The starting design was an antibody Fv that sat across a helix of its target, a VapC45 PIN like domain-containing protein from Pseudomonadota. Heavy-chain CDR3 and light-chain CDR2 shared that helix, while heavy-chain CDR1 and CDR2 reached a neighbouring acidic patch. All structures and binding effects here were computed, not measured, and may be mistaken.

Target: MKAQIDENLPPALARAIDAIAGTDEHEVFHVREFVMPGTTDLELFDAATQRGIRVHVTQDHHHRKPAEREAIARLGLTVFVLAKGWSTFNHYERAARLLEWWPKMMQQAELVQPGAMFRVPHARASGGRLTQIKVSR

Starting design: VH: QVQLQQWGAGLLKPSETLSLTCAVYGGSLRGYHWSWIRQPPGKGLEWIGEINHRGITNYNPSLKSRVTMSVDTSKNQFSLKVSSVTAADTAVYFCARQMSALLAMDVWGKGTTVTVSS VL: QSVLTQPPSASGTPGQRVSISCSGSSSNIGSSEVWWYQQLPGTAPKLLIFDNDFRPSGVPDRFSGSKSGTSASLAISGLRSEDEADYYCAAWDKSLRAAVFGTGTKVTVL

Numbering is sequential along each chain, and three-letter residue names without a chain label belong to the target. The helix presented Pro103, Lys104, Gln107, Gln108, Glu110 and Leu111. Asp24 and Glu25 formed the acidic patch, and a loop carrying Arg129 met the light chain.

The first step changed heavy-chain serine 100 to arginine, heavy-chain aspartate 106 to glycine and light-chain phenylalanine 54 to arginine, and was inferior to the start by the score. No reliable pose emerged. The serine had hydrogen-bonded to Asp24, and the phenylalanine had rested against Gln108, Arg129 and Leu130, where another positive charge may have been unwelcome.

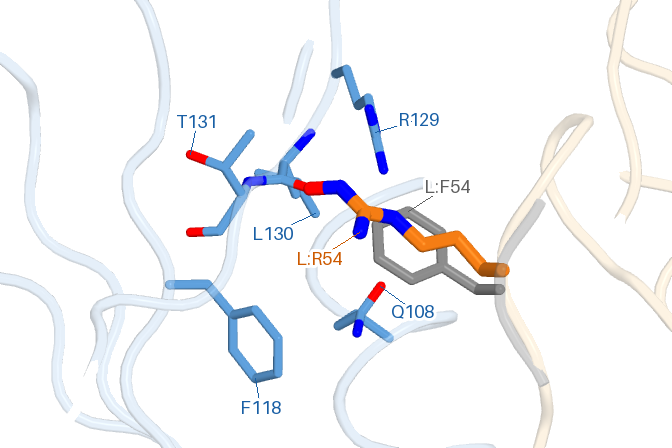
Light-chain phenylalanine 54 to arginine near Gln108, Arg129 and Leu130, with the old side chain gray, the new one orange and target residues blue. These views use one predicted model apiece and draw its polar contacts as dashes; the discussion ignores those that don't recur across predictions.

Changing light-chain glutamate 33 to aspartate gave a superior score, and this design became the incumbent, the base for further changes. The salt bridge to Lys104 survived, though packing against it dropped away. Perhaps the shorter acid held the charge pair with less flexibility to lose.

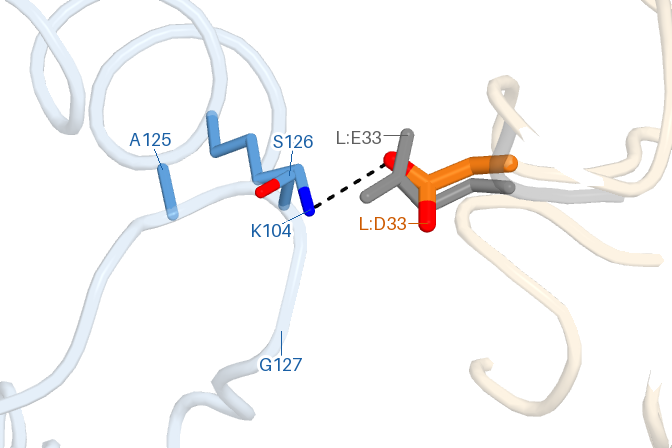
Light-chain glutamate 33 to aspartate, with Lys104, Ser126 and Gly127.

Next, heavy-chain tyrosine 32, light-chain aspartate 53 and light-chain phenylalanine 54 all went to glutamate, with a far inferior result. The complex could not be placed with confidence. Trading the aromatic rings at Glu110 and Leu130 for charges plausibly cost packing.

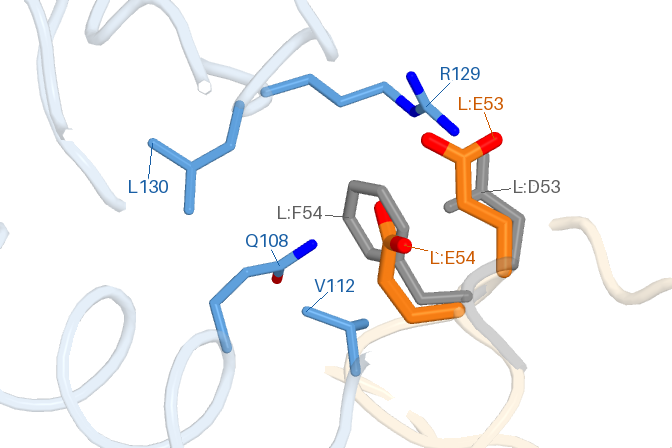
Light-chain aspartate 53 and phenylalanine 54 to glutamate, laid onto the earlier pose near Gln108, Arg129 and Leu130.

Heavy-chain alanine 104 to glutamate, paired with light-chain aspartate 51 to asparagine, was far inferior by the score. Both original residues had met Gln107, the alanine by packing and the aspartate by a hydrogen bond. The new arrangement was too uncertain to read.

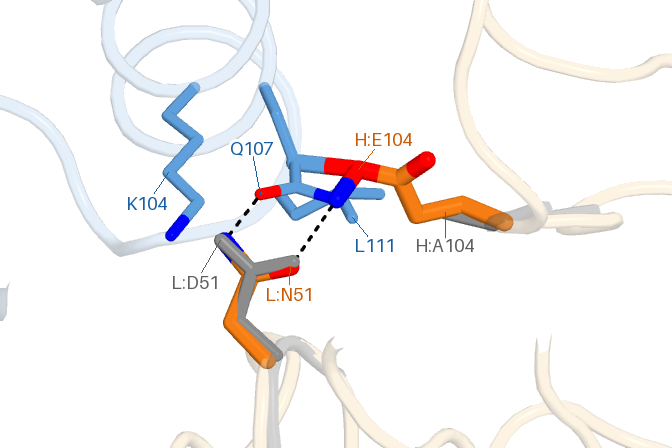
Heavy-chain alanine 104 to glutamate and light-chain aspartate 51 to asparagine, around Lys104, Gln107 and Leu111.

The following step took heavy-chain arginine 97 to serine, light-chain aspartate 51 to glutamate and light-chain aspartate 53 to tyrosine, and proved far inferior. It gave no dependable pose, but removing the salt-bridge partners of Glu110 and Arg129 was a likely cost.

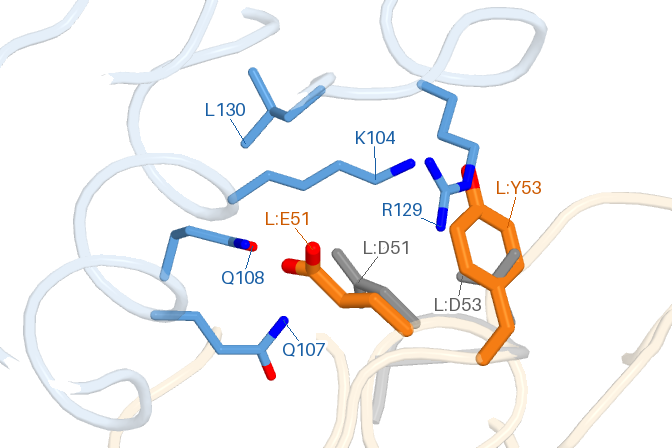
Light-chain aspartate 51 to glutamate and aspartate 53 to tyrosine, laid onto the earlier pose near Gln107 and Arg129.

On its own, heavy-chain glycine 31 to leucine was far inferior to the incumbent. The glycine's backbone had hydrogen-bonded to that of Asp24, whereas the leucine only grazed Asp24 and His26, and heavy-chain Ala101 left Pro103. A bulky side chain here probably disturbed the antibody's seating.

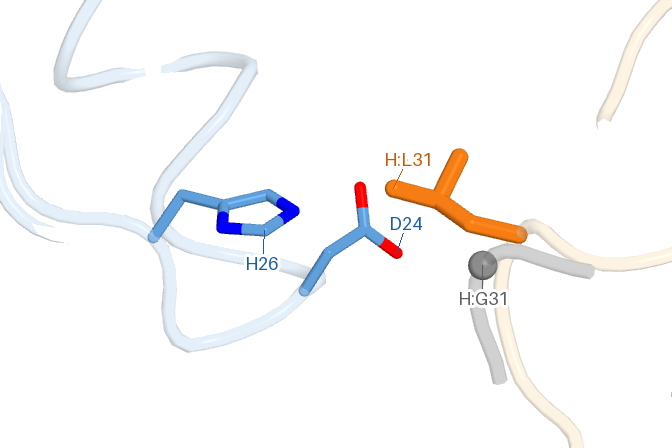
Heavy-chain glycine 31 to leucine near Asp24 and His26, with the old binder laid onto the new pose.

Light-chain aspartate 51 to asparagine, now alone, left the score about level and was not kept. The amide preserved the hydrogen bond to Gln107, although heavy-chain Gly31 lost its bond to Asp24 and heavy-chain Met99 its packing against Gln107. This implicated the glutamate at heavy-chain position 104 in the earlier pair's decline.

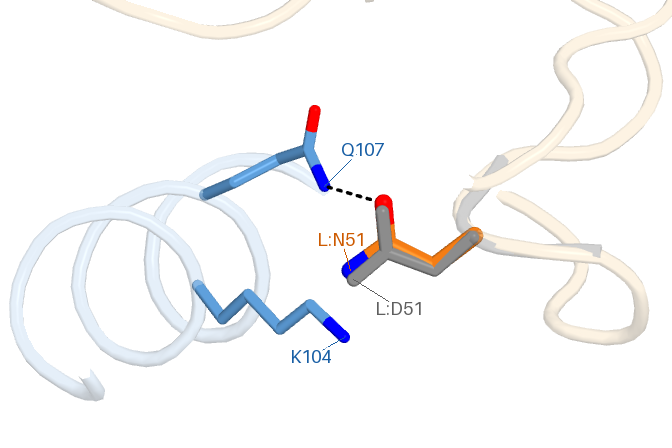
Light-chain aspartate 51 to asparagine, with Lys104 and Gln107.

In the heavy chain, glycine 31 to methionine, asparagine 52 to serine and histidine 53 to lysine were together inferior. The lysine exchanged the histidine's hold on Glu25 for contact with Thr23 and a salt bridge to Asp24, and the methionine leaned on Glu25. These apparently did not repay losses that included the glycine's backbone bond and light-chain Trp35's hydrogen bond to Gln107.

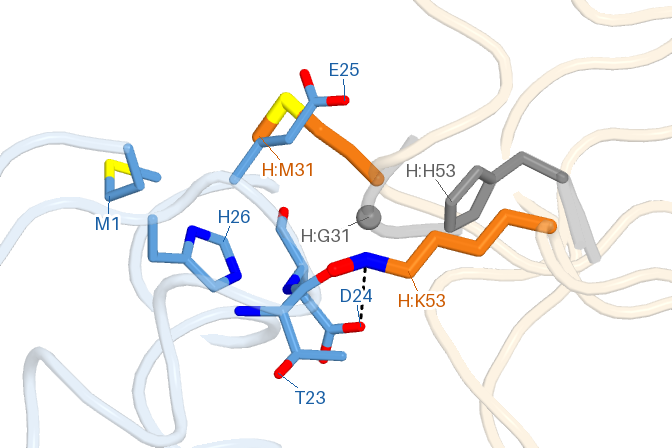
Heavy-chain histidine 53 to lysine and glycine 31 to methionine near Thr23, Asp24 and Glu25, with the old binder laid onto the new pose.

Heavy-chain glycine 31 to arginine, heavy-chain leucine 102 to phenylalanine and light-chain alanine 99 to valine produced an inferior score. The arginine found no salt bridge in the acidic patch. The phenylalanine gave up the leucine's contacts with Pro103, Lys104 and Gln107, which heavy-chain Leu103 partly took over, while the valine made no lasting contact.

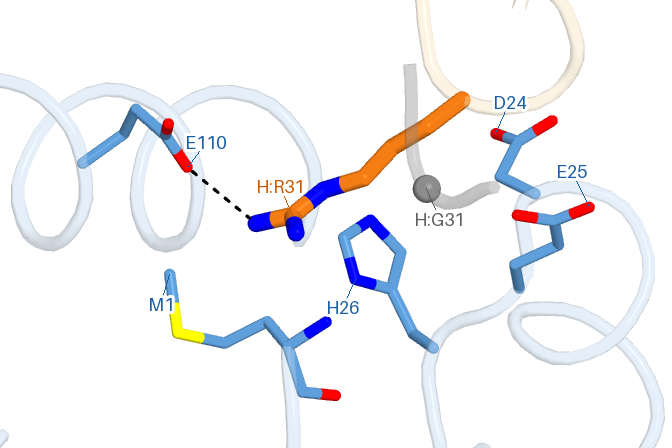
Heavy-chain glycine 31 to arginine, with Met1, Asp24 and Glu25.

With heavy-chain methionine 99 changed to serine, heavy-chain leucine 102 to phenylalanine and light-chain aspartate 53 to glutamate, the design was far inferior. Its pose was unresolved. The methionine and leucine had both covered Gln107, and a small polar group and a rigid ring may have fitted that surface poorly.

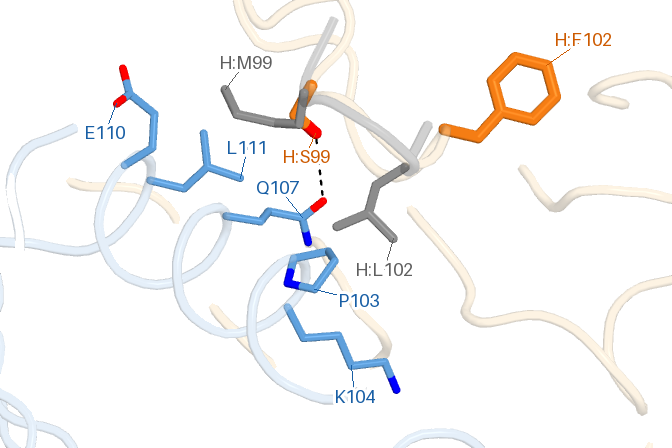
Heavy-chain leucine 102 to phenylalanine and methionine 99 to serine, along Pro103, Gln107 and Glu110.

Heavy-chain arginine 54 to aspartate with light-chain aspartate 53 to glycine was superior by the score, and both were carried forward. The contacts did not explain why. The arginine had only brushed the target, and the glycine surrendered the Arg129 salt bridge. Heavy-chain Ser100 regained a hydrogen bond to Asp24, but heavy-chain Gly31 and heavy-chain His53 lost theirs, so those bonds appeared dispensable.

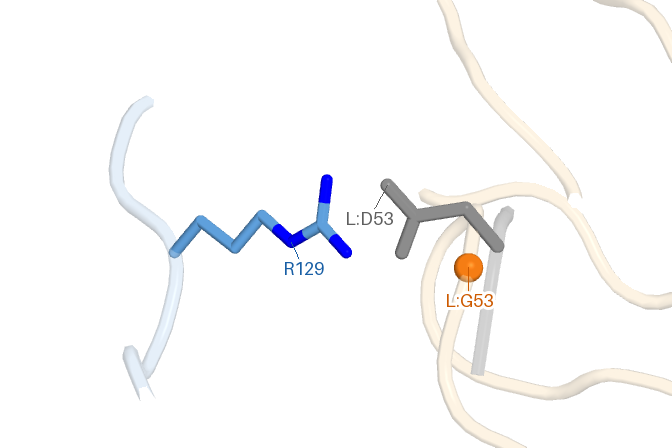
Light-chain aspartate 53 to glycine, beside Arg129.

Heavy-chain aspartate 106 to proline scored about the same as the new incumbent, which stayed. Proline kept the packing against Leu111 and removed a like charge near Glu110, but heavy-chain Met99 slipped off Leu111, possibly cancelling any benefit.

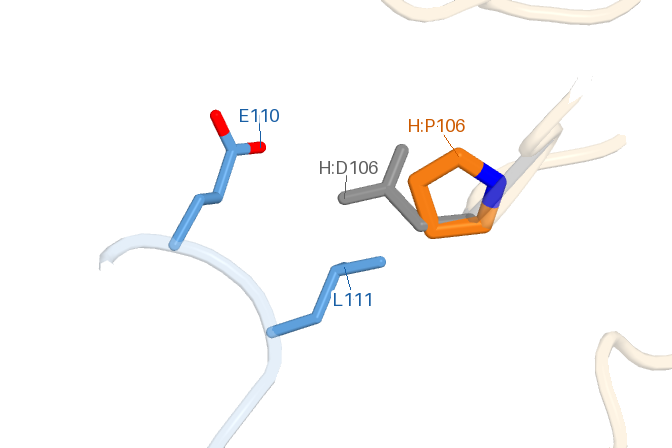
Heavy-chain aspartate 106 to proline, with Glu110 and Leu111.

A step combining heavy-chain arginine 30 to histidine and light-chain proline 56 to aspartate came out far inferior, without a trustworthy pose. A mostly neutral histidine would hardly replace the arginine's salt bridge to Glu25, and the aspartate may have put charge near hydrophobic Leu111.

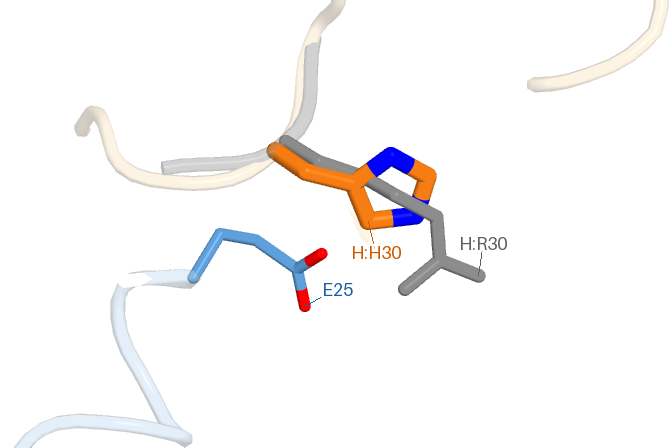
Heavy-chain arginine 30 to histidine, laid onto the earlier pose beside Glu25.

Taken alone, heavy-chain tyrosine 32 to glutamate was inferior. A hydrogen bond to Glu110 gave way to a like charge beside it. The glutamate bonded to Gln107 instead, while heavy-chain Arg30 lost Glu25 and heavy-chain Ser100 lost its bond to Asp24, suggesting that repulsion had shifted the heavy chain.

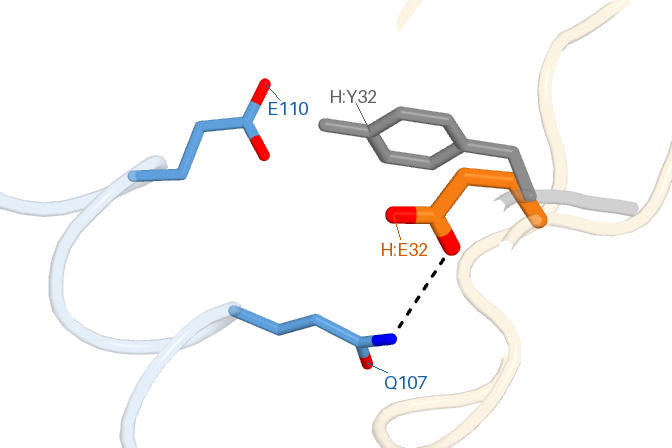
Heavy-chain tyrosine 32 to glutamate near Gln107 and Glu110, with the old binder laid onto the new pose.

Then came heavy-chain methionine 99 to tryptophan, heavy-chain aspartate 106 to tyrosine and light-chain serine 31 to threonine, an inferior combination by the score. Both rings met Glu110, and the tryptophan also reached Met1, His26, Met106 and Gln107. Yet heavy-chain Leu102 came off Pro103 and Lys104, so the added bulk may have displaced the loop.

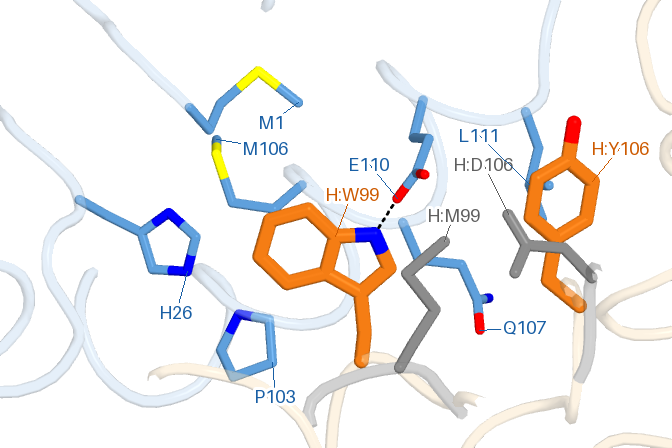
Heavy-chain methionine 99 to tryptophan and aspartate 106 to tyrosine, among His26, Met106, Gln107, Glu110 and Leu111.

Heavy-chain aspartate 106 to proline, light-chain asparagine 52 to glutamine and light-chain glycine 53 to glutamate were jointly superior, and all entered the incumbent. The glutamate lay against Arg129 and restored the salt bridge. Light-chain Ser31 gained a backbone hydrogen bond to Ser126, and light-chain Asp33 now packed against Lys104 and bonded to the Gly127 backbone. Since proline alone had been neutral, the light-chain pair probably mattered, with or without its help.

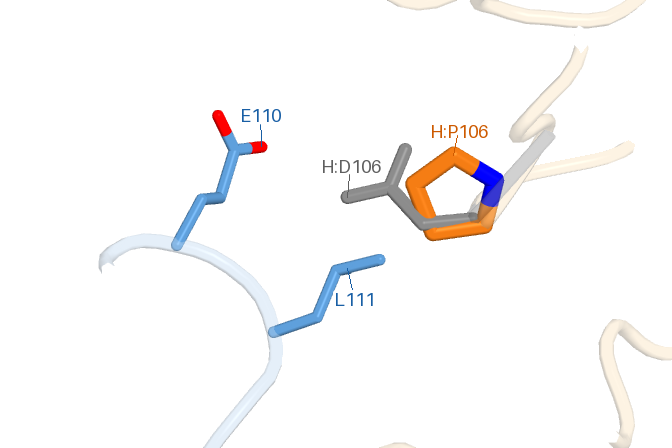
Heavy-chain aspartate 106 to proline, beside Glu110 and Leu111.

Changing heavy-chain methionine 99 to tyrosine, light-chain serine 31 to threonine and light-chain aspartate 33 to serine made the score far inferior. The Lys104 salt bridge and the bonds to Ser126 and Gly127 disappeared, and the tyrosine kept Gln107 but not Glu110. Any of these losses could have contributed.

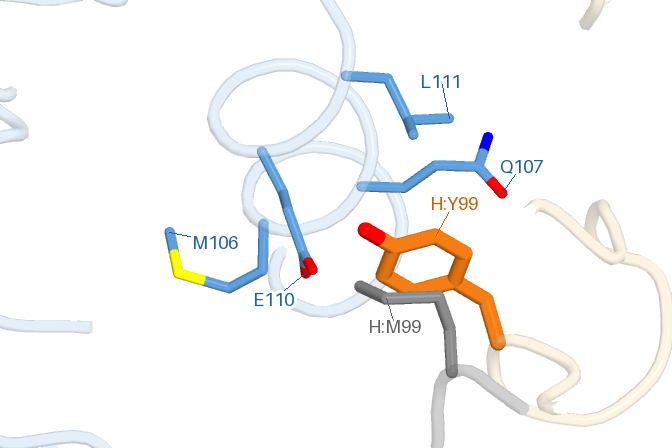
Heavy-chain methionine 99 to tyrosine, with Met106, Gln107 and Glu110.

The best design overall therefore carried heavy-chain arginine 54 to aspartate and aspartate 106 to proline, plus light-chain glutamate 33 to aspartate, asparagine 52 to glutamine and aspartate 53 to glutamate by way of glycine. It was far superior to the start by the score, and its interface was predicted with confidence.

Final design: VH: QVQLQQWGAGLLKPSETLSLTCAVYGGSLRGYHWSWIRQPPGKGLEWIGEINHDGITNYNPSLKSRVTMSVDTSKNQFSLKVSSVTAADTAVYFCARQMSALLAMPVWGKGTTVTVSS VL: QSVLTQPPSASGTPGQRVSISCSGSSSNIGSSDVWWYQQLPGTAPKLLIFDQEFRPSGVPDRFSGSKSGTSASLAISGLRSEDEADYYCAAWDKSLRAAVFGTGTKVTVL

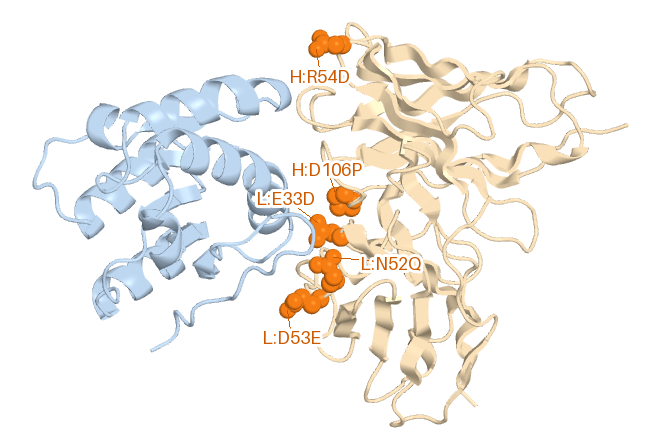
The final complex, with the target pale blue, the binder pale orange and side chains that differ from the start as orange spheres.

For this target, the predictions favored hydrophobic cover on the helix, ringed by complementary charges. Cover came from the aliphatic heavy-chain residues at 99, 101, 102, 104 and 106 and the light-chain phenylalanines at 50 and 54, while light-chain Trp35 and an acid or amide at light-chain 51 hydrogen-bonded to Gln107. The acidic side was served by heavy-chain Arg30 at Glu25, heavy-chain Ser100 at Asp24, and heavy-chain Tyr32 and heavy-chain Arg97 at Glu110. The basic side suited light-chain Asp33 at Lys104 and light-chain Glu53 at Arg129, though the latter bridge was not indispensable. The predictions argued most directly against bulk at heavy-chain 31 and an acid at heavy-chain 32. More tentatively, because those changes came in groups, they disfavored an acid at heavy-chain 104, aromatic rings at heavy-chain 99 or 102, and loss of the salt bridges to Glu25, Lys104 or Glu110.